# Fitting a nanobody loop to a plant SUMO

An exposed β-strand offers backbone hydrogen bonds, but a partner can reach them only by accommodating the side chains around it. Here those are a mixture of oily and charged groups, on the strand and on a neighboring helix. What should a nanobody present to such a surface? The target is the ubiquitin-like domain of putative small ubiquitin-related modifier 4 from Arabidopsis thaliana.

Target sequence: THVTLKVKGQDEEDFRVFWVRRNAKLLKMMELYTKMRGIEWNTFRFLFDGSRIREYHTPDELERKDGDEIDAMLCQQSG

Starting nanobody: AVQLQASGGGFVQPGGSLRLSCAASGFTFSNYAMGWFRQAPGKEREFVSAISSSGGSTYYADSVKGRFTISRDNSKNTVYLQMNSLRAEDTATYYCARIEGIDDDDVVVFSPNGVWGQGTQVTVSS

A model of the two together, with the target as the first chain:
Amino acid sequence: THVTLKVKGQDEEDFRVFWVRRNAKLLKMMELYTKMRGIEWNTFRFLFDGSRIREYHTPDELERKDGDEIDAMLCQQSG
Amino acid sequence: AVQLQASGGGFVQPGGSLRLSCAASGFTFSNYAMGWFRQAPGKEREFVSAISSSGGSTYYADSVKGRFTISRDNSKNTVYLQMNSLRAEDTATYYCARIEGIDDDDVVVFSPNGVWGQGTQVTVSS
Repeated sequence: THVTLKVKGQDEEDFRVFWVRRNAKLLKMMELYTKMRGIEWNTFRFLFDGSRIREYHTPDELERKDGDEIDAMLCQQSG
Repeated sequence: AVQLQASGGGFVQPGGSLRLSCAASGFTFSNYAMGWFRQAPGKEREFVSAISSSGGSTYYADSVKGRFTISRDNSKNTVYLQMNSLRAEDTATYYCARIEGIDDDDVVVFSPNGVWGQGTQVTVSS
């Protein structure tokens, strides 16, 4: 009833692996990742295959499988 | 130096039991959640169990729930895995690791390049 998701920030060399419930919203994963990165002002955007995933989605709704990779991208200031 | 030393593996018949231990040094053990993982030949390392820093919350993969029990003794800087009702599919190298993050909503975070112990072999065969 759980899936492992690999989350990698573009400013990191290695990914972090999240073991999460398949039917739970990804909000907790995103909050924990952000907290672990120590960034309050810049909110991460999370992408699977270039498509943004949202905090209210669940792994089941997005049909995630063990080992799926998620990119974490910092929101950048527009010039 | 931060180190984790896993021990207690061995050969056992199906239905048997083993108790794994993982001794920690070089960091404040009571501040960290700890976990057990396993890797069978030709497979990726998989999550087995985790325990919060205080020991108040425990987490188990579905494949081991009801058969394995994780515990810790912060006075001895040691985490344990009691494995009962062992099956052939439990055969693997078992690793302990320091957990980077844990949440009451059943979220466990770890890193391949984090703090890992050397493996201990568990073989379940008749």

All structures and binding outcomes here are computational estimates, with no measurement behind them. Residues are numbered sequentially along each chain, without an antibody scheme.

Initially, the binder's CDR3 loop pairs its backbone at V108 and F110 with target strand residues W19 and V17, while binder V107 and V109 reach toward the helix. Each variant is made from, and compared with, the best design so far: the baseline.

## CDR3 along the target strand

Problem: Binder D106 hydrogen-bonds to target H2 and forms a salt bridge with R21. What does D106→G do?

Solution: It is predicted to boost binding and enters the baseline. Glycine gives up both interactions and only grazes target W19, so the contacts do not explain the gain. Perhaps the loop benefits from a smaller, more flexible residue.

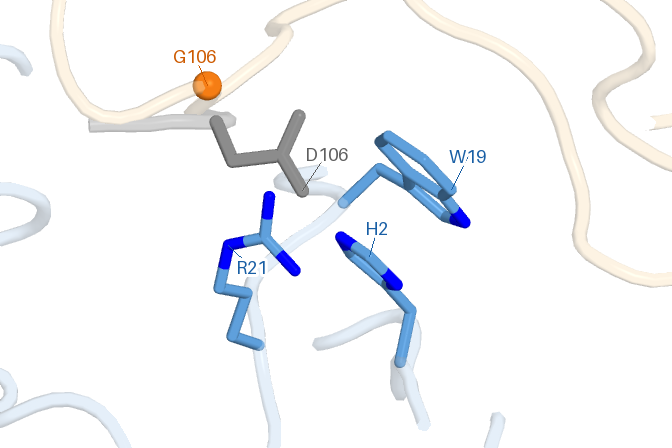
D106→G near target H2, W19 and R21, with the old side chain in gray, the new residue in orange and target residues in blue. Dashes in these pictures mark polar contacts in a single prediction; only those that persist from model to model count as bonds in the text.

Problem: Binder S111 makes only glancing contact with target F15. How does S111→L fare?

Solution: It ranks far lower. Leucine lies against target R16, which loses its salt bridge to binder E100. The added bulk probably disturbs that pairing.

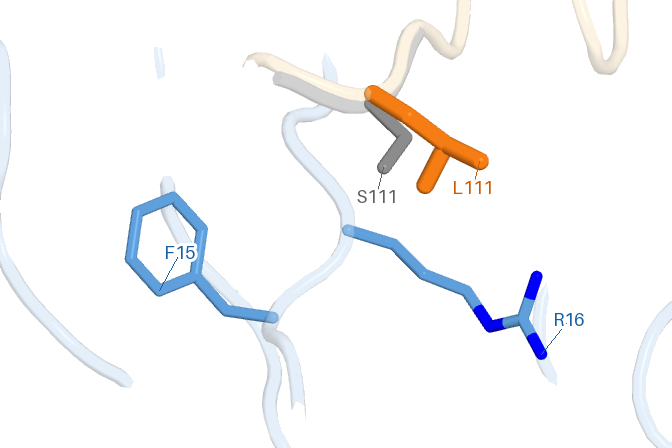
S111→L beside target F15 and R16.

Problem: What happens when E100→L replaces the binder's side of that salt bridge to target R16?

Solution: The variant is predicted to bind much more weakly. Leucine reaches target M36, but packing is lost between binder D62 and target T1, and between binder P112 and target F15. In this setting, the new contact apparently cannot repay the losses.

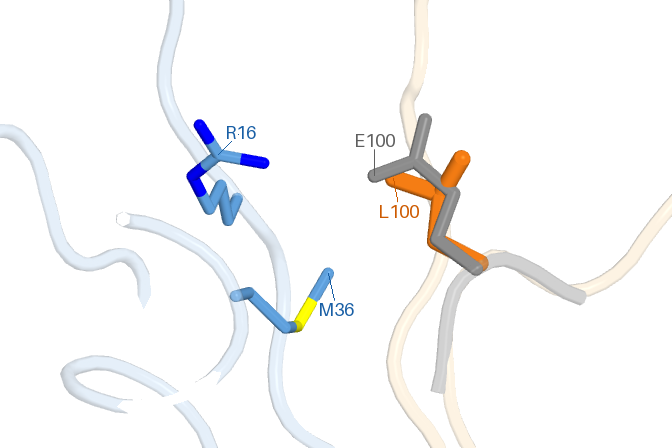
E100→L with target R16 and M36.

Problem: Binder V107 and V109 together cover target F18, V20, L32 and M36, while S111 brushes target F15 and N113 hydrogen-bonds to target D14. What follows from V107→L, V109→P, S111→R and N113→K together?

Solution: The variant ranks far lower, with no reliable placement on the target. Proline may distort the paired backbone, but its effect cannot be separated from the rest.

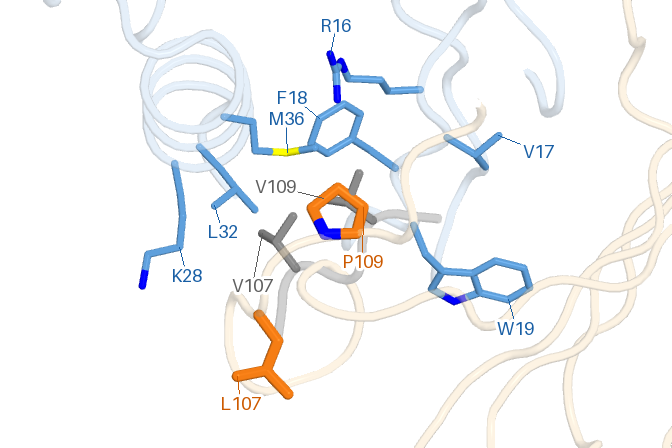
V109→P and V107→L among target F18, W19, L32 and M36.

Problem: Binder V108 and F110 pair with the target strand, while E100 and N113 engage target R16 and D14. How does the combination E100→L, V108→L, F110→I and N113→Y compare?

Solution: It is predicted to diminish binding greatly, and no trustworthy complex emerges. E100→L was already costly alone, so the harm done by the others is unknown.

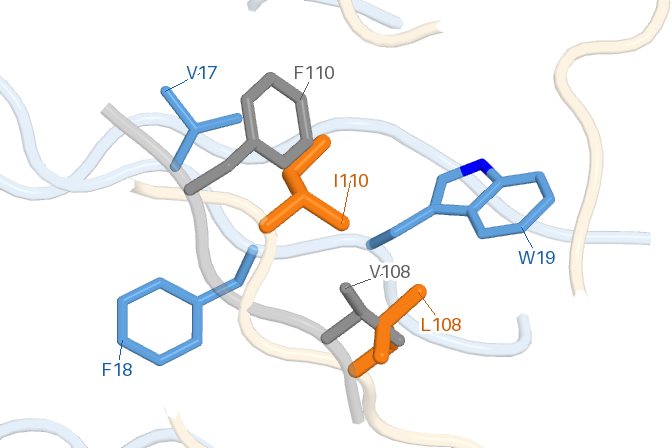
V108→L and F110→I along target V17, F18 and W19.

## CDR2 and the helix face

Problem: Binder Y59, in CDR2, sits at the fringe of target W19. Does Y59→L matter?

Solution: The ranking is essentially unchanged, and the baseline keeps tyrosine. Leucine does rest against W19, but this contact seems to add little.

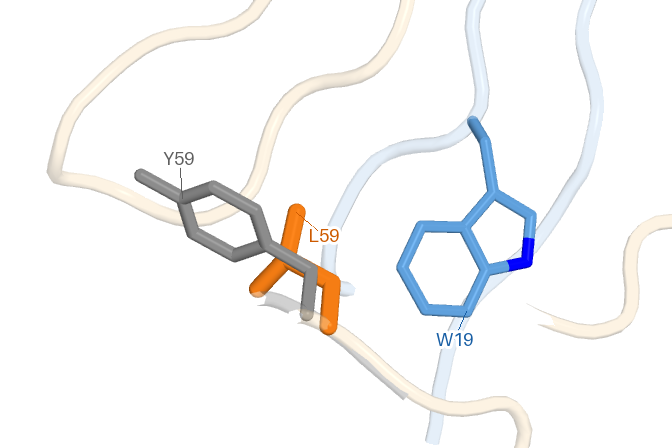
Y59→L next to target W19.

Problem: Binder G101 scarcely reaches L32 and M36 on the target helix. What comes of G101→Y?

Solution: The variant is predicted to bind more tightly and becomes the baseline. The ring covers both helix residues, plausibly shielding their nonpolar surface from water. Other contacts shift too: binder E44 gains a salt bridge to target K6 and binder Y59 settles against target W19, while binder V107 leaves L32.

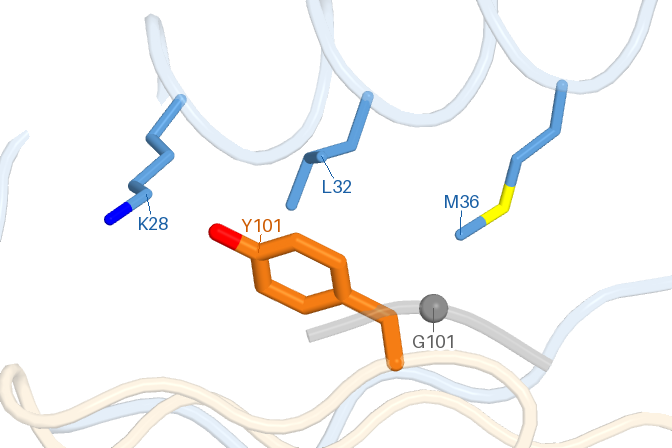
G101→Y facing target K28, L32 and M36.

## The strand and its charged borders

Problem: Binder S111 now hydrogen-bonds to the backbone of target F15 and touches R16. Where does S111→Y land?

Solution: It ranks lower. Tyrosine contacts and hydrogen-bonds to R16, but the bond to F15 is gone. As with leucine, a larger residue seems to fit less well than serine.

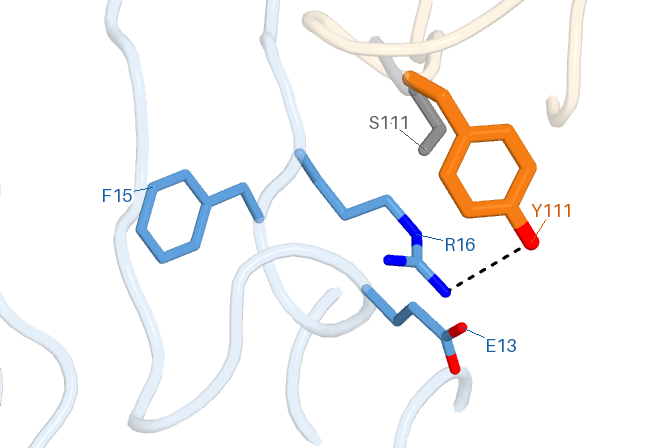
S111→Y near target E13, F15 and R16.

Problem: Binder Y59 touches target W19, V109 and F110 contact the strand from R16 to F18, and N113 now bonds to the backbone of target E12. What about Y59→F, V109→T, F110→N and N113→D?

Solution: Together they are predicted to diminish binding sharply, leaving the bound arrangement uncertain. Making two central nonpolar residues polar is a plausible cause, though no mutation is isolated.

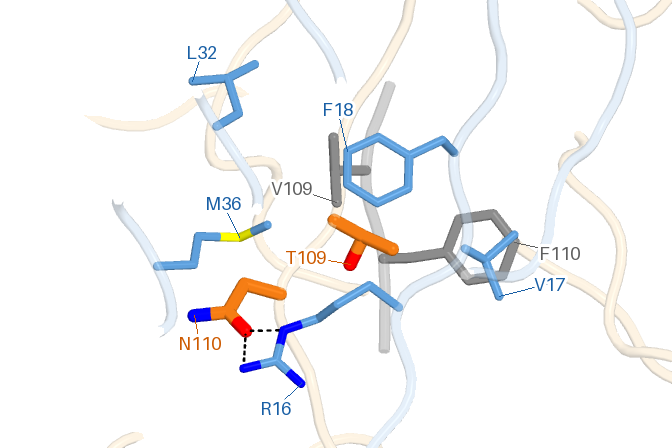
V109→T and F110→N with target R16, V17, F18 and M36.

Problem: Binder D105 forms a salt bridge with target K28, and its backbone bonds to target R21. What is the effect of D105→F?

Solution: Predicted binding stays about level, and the baseline stands. Phenylalanine loses both interactions and merely skims R21, while binder Y101 gains a hydrogen bond to K28, which may compensate.

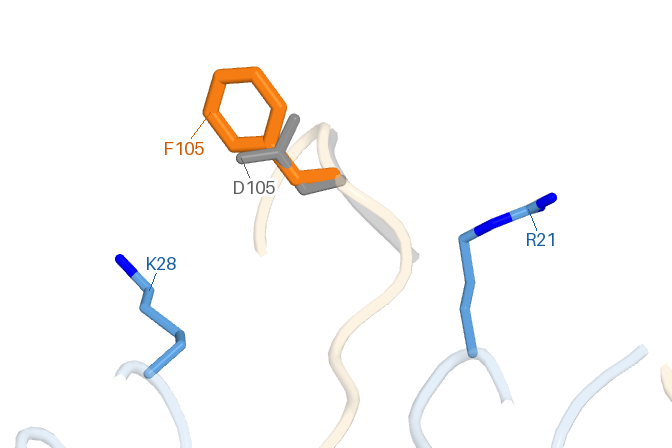
D105→F beside target R21 and K28.

Problem: Binder F110 meets target V17 through both packing and a backbone hydrogen bond. What does F110→G change?

Solution: The variant is predicted to bind far more weakly. The backbone bond survives, but the ring's packing goes, as does the salt bridge from binder E100 to target R16. Binder E46 also comes close to the like-charged target D66. The large side chain probably helps seat the whole nanobody.

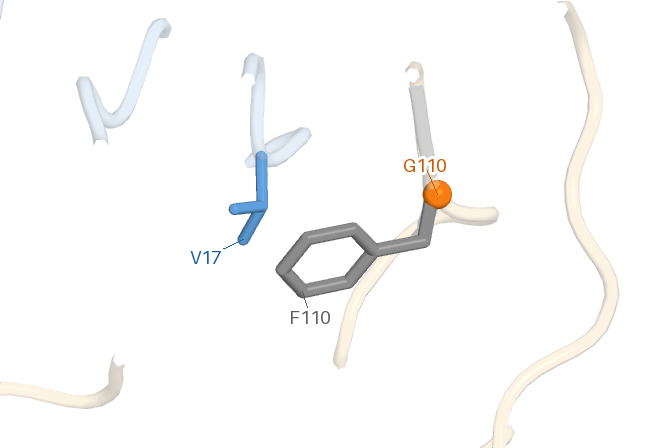
F110→G opposite target V17.

Problem: Binder Y101 and V109 both touch target M36, D103 pairs with target K28, and S111 bonds to target F15. How do Y101→V, D103→S, V109→A and S111→W fare together?

Solution: They rank far lower and yield no dependable binding geometry. Bulk at 111 and reduced packing at 109 are both suspects, but the blame cannot be divided.

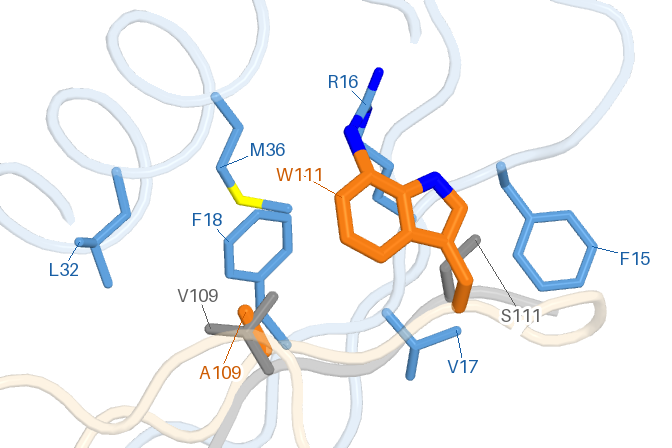
V109→A and S111→W near target F15, R16, F18 and M36.

## Around W19 and the adjoining helix

Problem: Binder Y59 leans on target W19. What happens with Y59→P?

Solution: It ranks about the same and is not kept. Proline still contacts W19, although binder S111 loses its bond to target F15. Position 59 evidently does not depend on an aromatic ring.

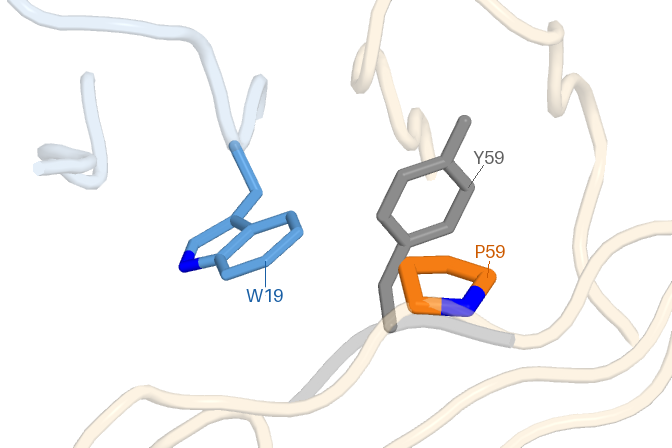
Y59→P alongside target W19.

Problem: The backbone of binder G106 now hydrogen-bonds to target H2. How does G106→Y compare?

Solution: It is predicted to bind much more weakly. Tyrosine contacts target F18, V20, K28 and M29 and bonds to the backbone of K25 and M29, but the nanobody shifts, and binder E100 loses target R16. The ring appears to win its contacts at the expense of the existing fit.

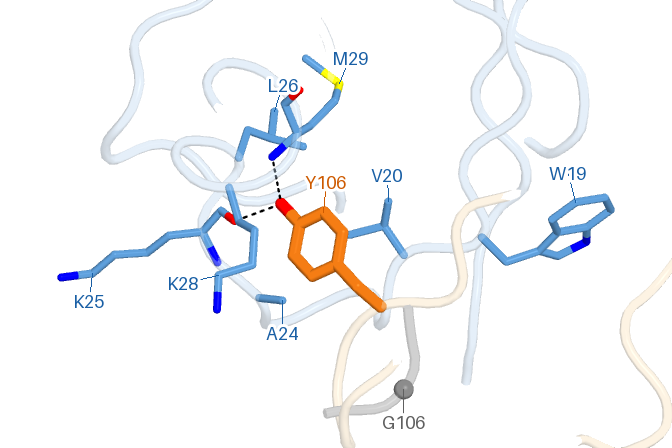
G106→Y among target V20, K25, K28 and M29.

Problem: Binder E100 and D105 form salt bridges with target R16 and K28, Y101 covers target L32 and M36, and F110 holds target V17. What results from E100→L, Y101→V, D105→F and F110→W?

Solution: The variant ranks higher and becomes the baseline. W110 keeps the backbone bond and spreads over target T4, V17 and W19. On the target helix, L100 meets M36, V101 retains L32 and M36, and F105 lies against K28. Broader nonpolar packing may outweigh the lost salt bridges. No single mutation can be credited, and since E100→L alone ranked far lower on an earlier baseline, context probably matters.

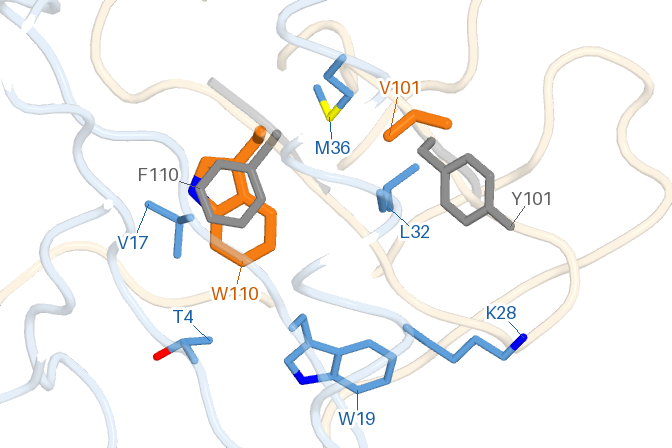
F110→W and Y101→V with target T4, V17, W19, L32 and M36.

Problem: Binder V109 sits against target F18 and M36, between strand and helix. What does V109→Y do there?

Solution: It is predicted to diminish binding severely, and the nanobody has no well-defined position. The space is probably too tight for tyrosine.

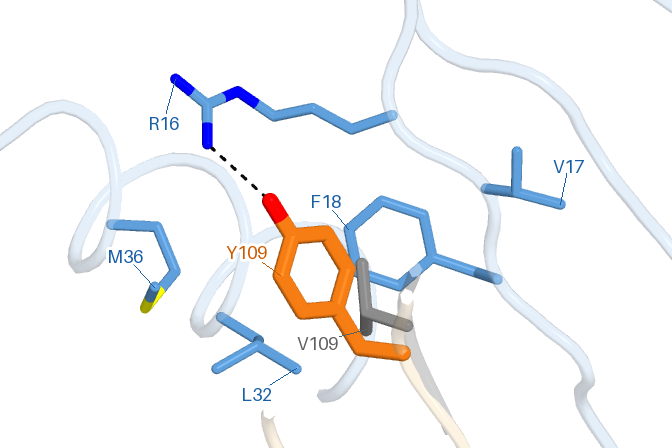
V109→Y near target F18, L32 and M36.

Problem: In this baseline, binder G106 just brushes target W19. What follows from G106→W?

Solution: The variant ranks far lower, without a credible docked structure. Together with the aspartate and tyrosine results, this suggests that the loop needs glycine's small size or flexibility here.

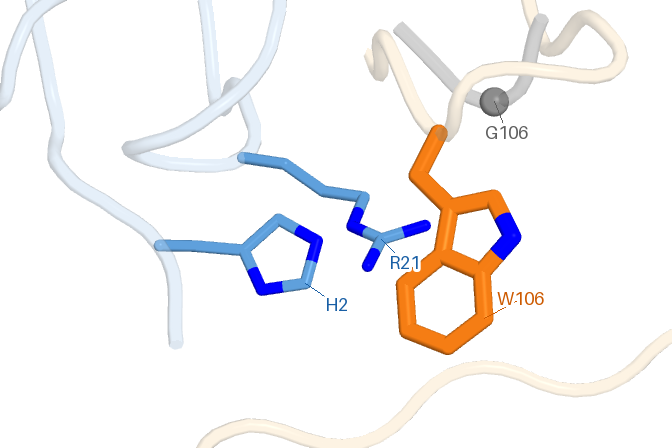
G106→W beside target H2 and R21.

Problem: Binder V108 rests on target W19 and pairs with its backbone. How does V108→G fare?

Solution: It is predicted to bind far more weakly, and its contacts cannot be assigned reliably. Glycine can still form backbone bonds, so the likely losses are valine's packing and its preference for a strand shape.

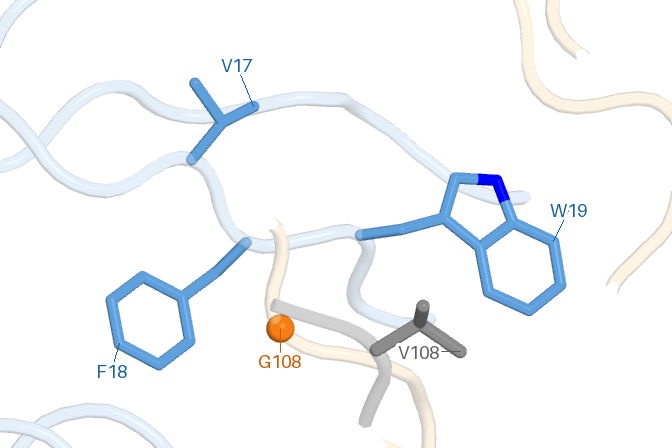
V108→G along target V17, F18 and W19.

## The whole interface

The best design carries E100→L, G101→V, D105→F, D106→G and F110→W. It ranks far higher than the start, and its interface is predicted with confidence.

Final nanobody: AVQLQASGGGFVQPGGSLRLSCAASGFTFSNYAMGWFRQAPGKEREFVSAISSSGGSTYYADSVKGRFTISRDNSKNTVYLQMNSLRAEDTATYYCARILVIDDFGVVVWSPNGVWGQGTQVTVSS

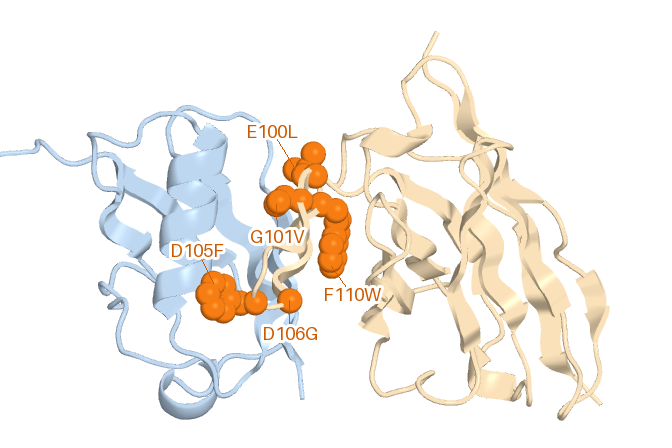
The final complex, with the target in pale blue, the binder in pale orange and side chains that differ from the start as orange spheres.

The predictions favor a CDR3 that pairs with target V17 and W19 and supports those backbone bonds with side-chain packing: valine at binder position 108 and a large aromatic at 110. Toward target F18, V20 and the helix, they favor nonpolar cover, supplied by compact valines at 107 and 109 and by a side chain at 101 that reaches L32 and M36. Leucine at 100 and phenylalanine at 105 are favored only as part of the combination with V101 and W110.

Flanking this core, the preferred binder residues are small, with glycine at 106 and serine at 111, whereas position 59 is tolerant. The predictions argue against adding bulk at 106, 109 or 111, stripping the side chain from 108 or 110, and giving up the salt bridge to target R16 without broader packing in return.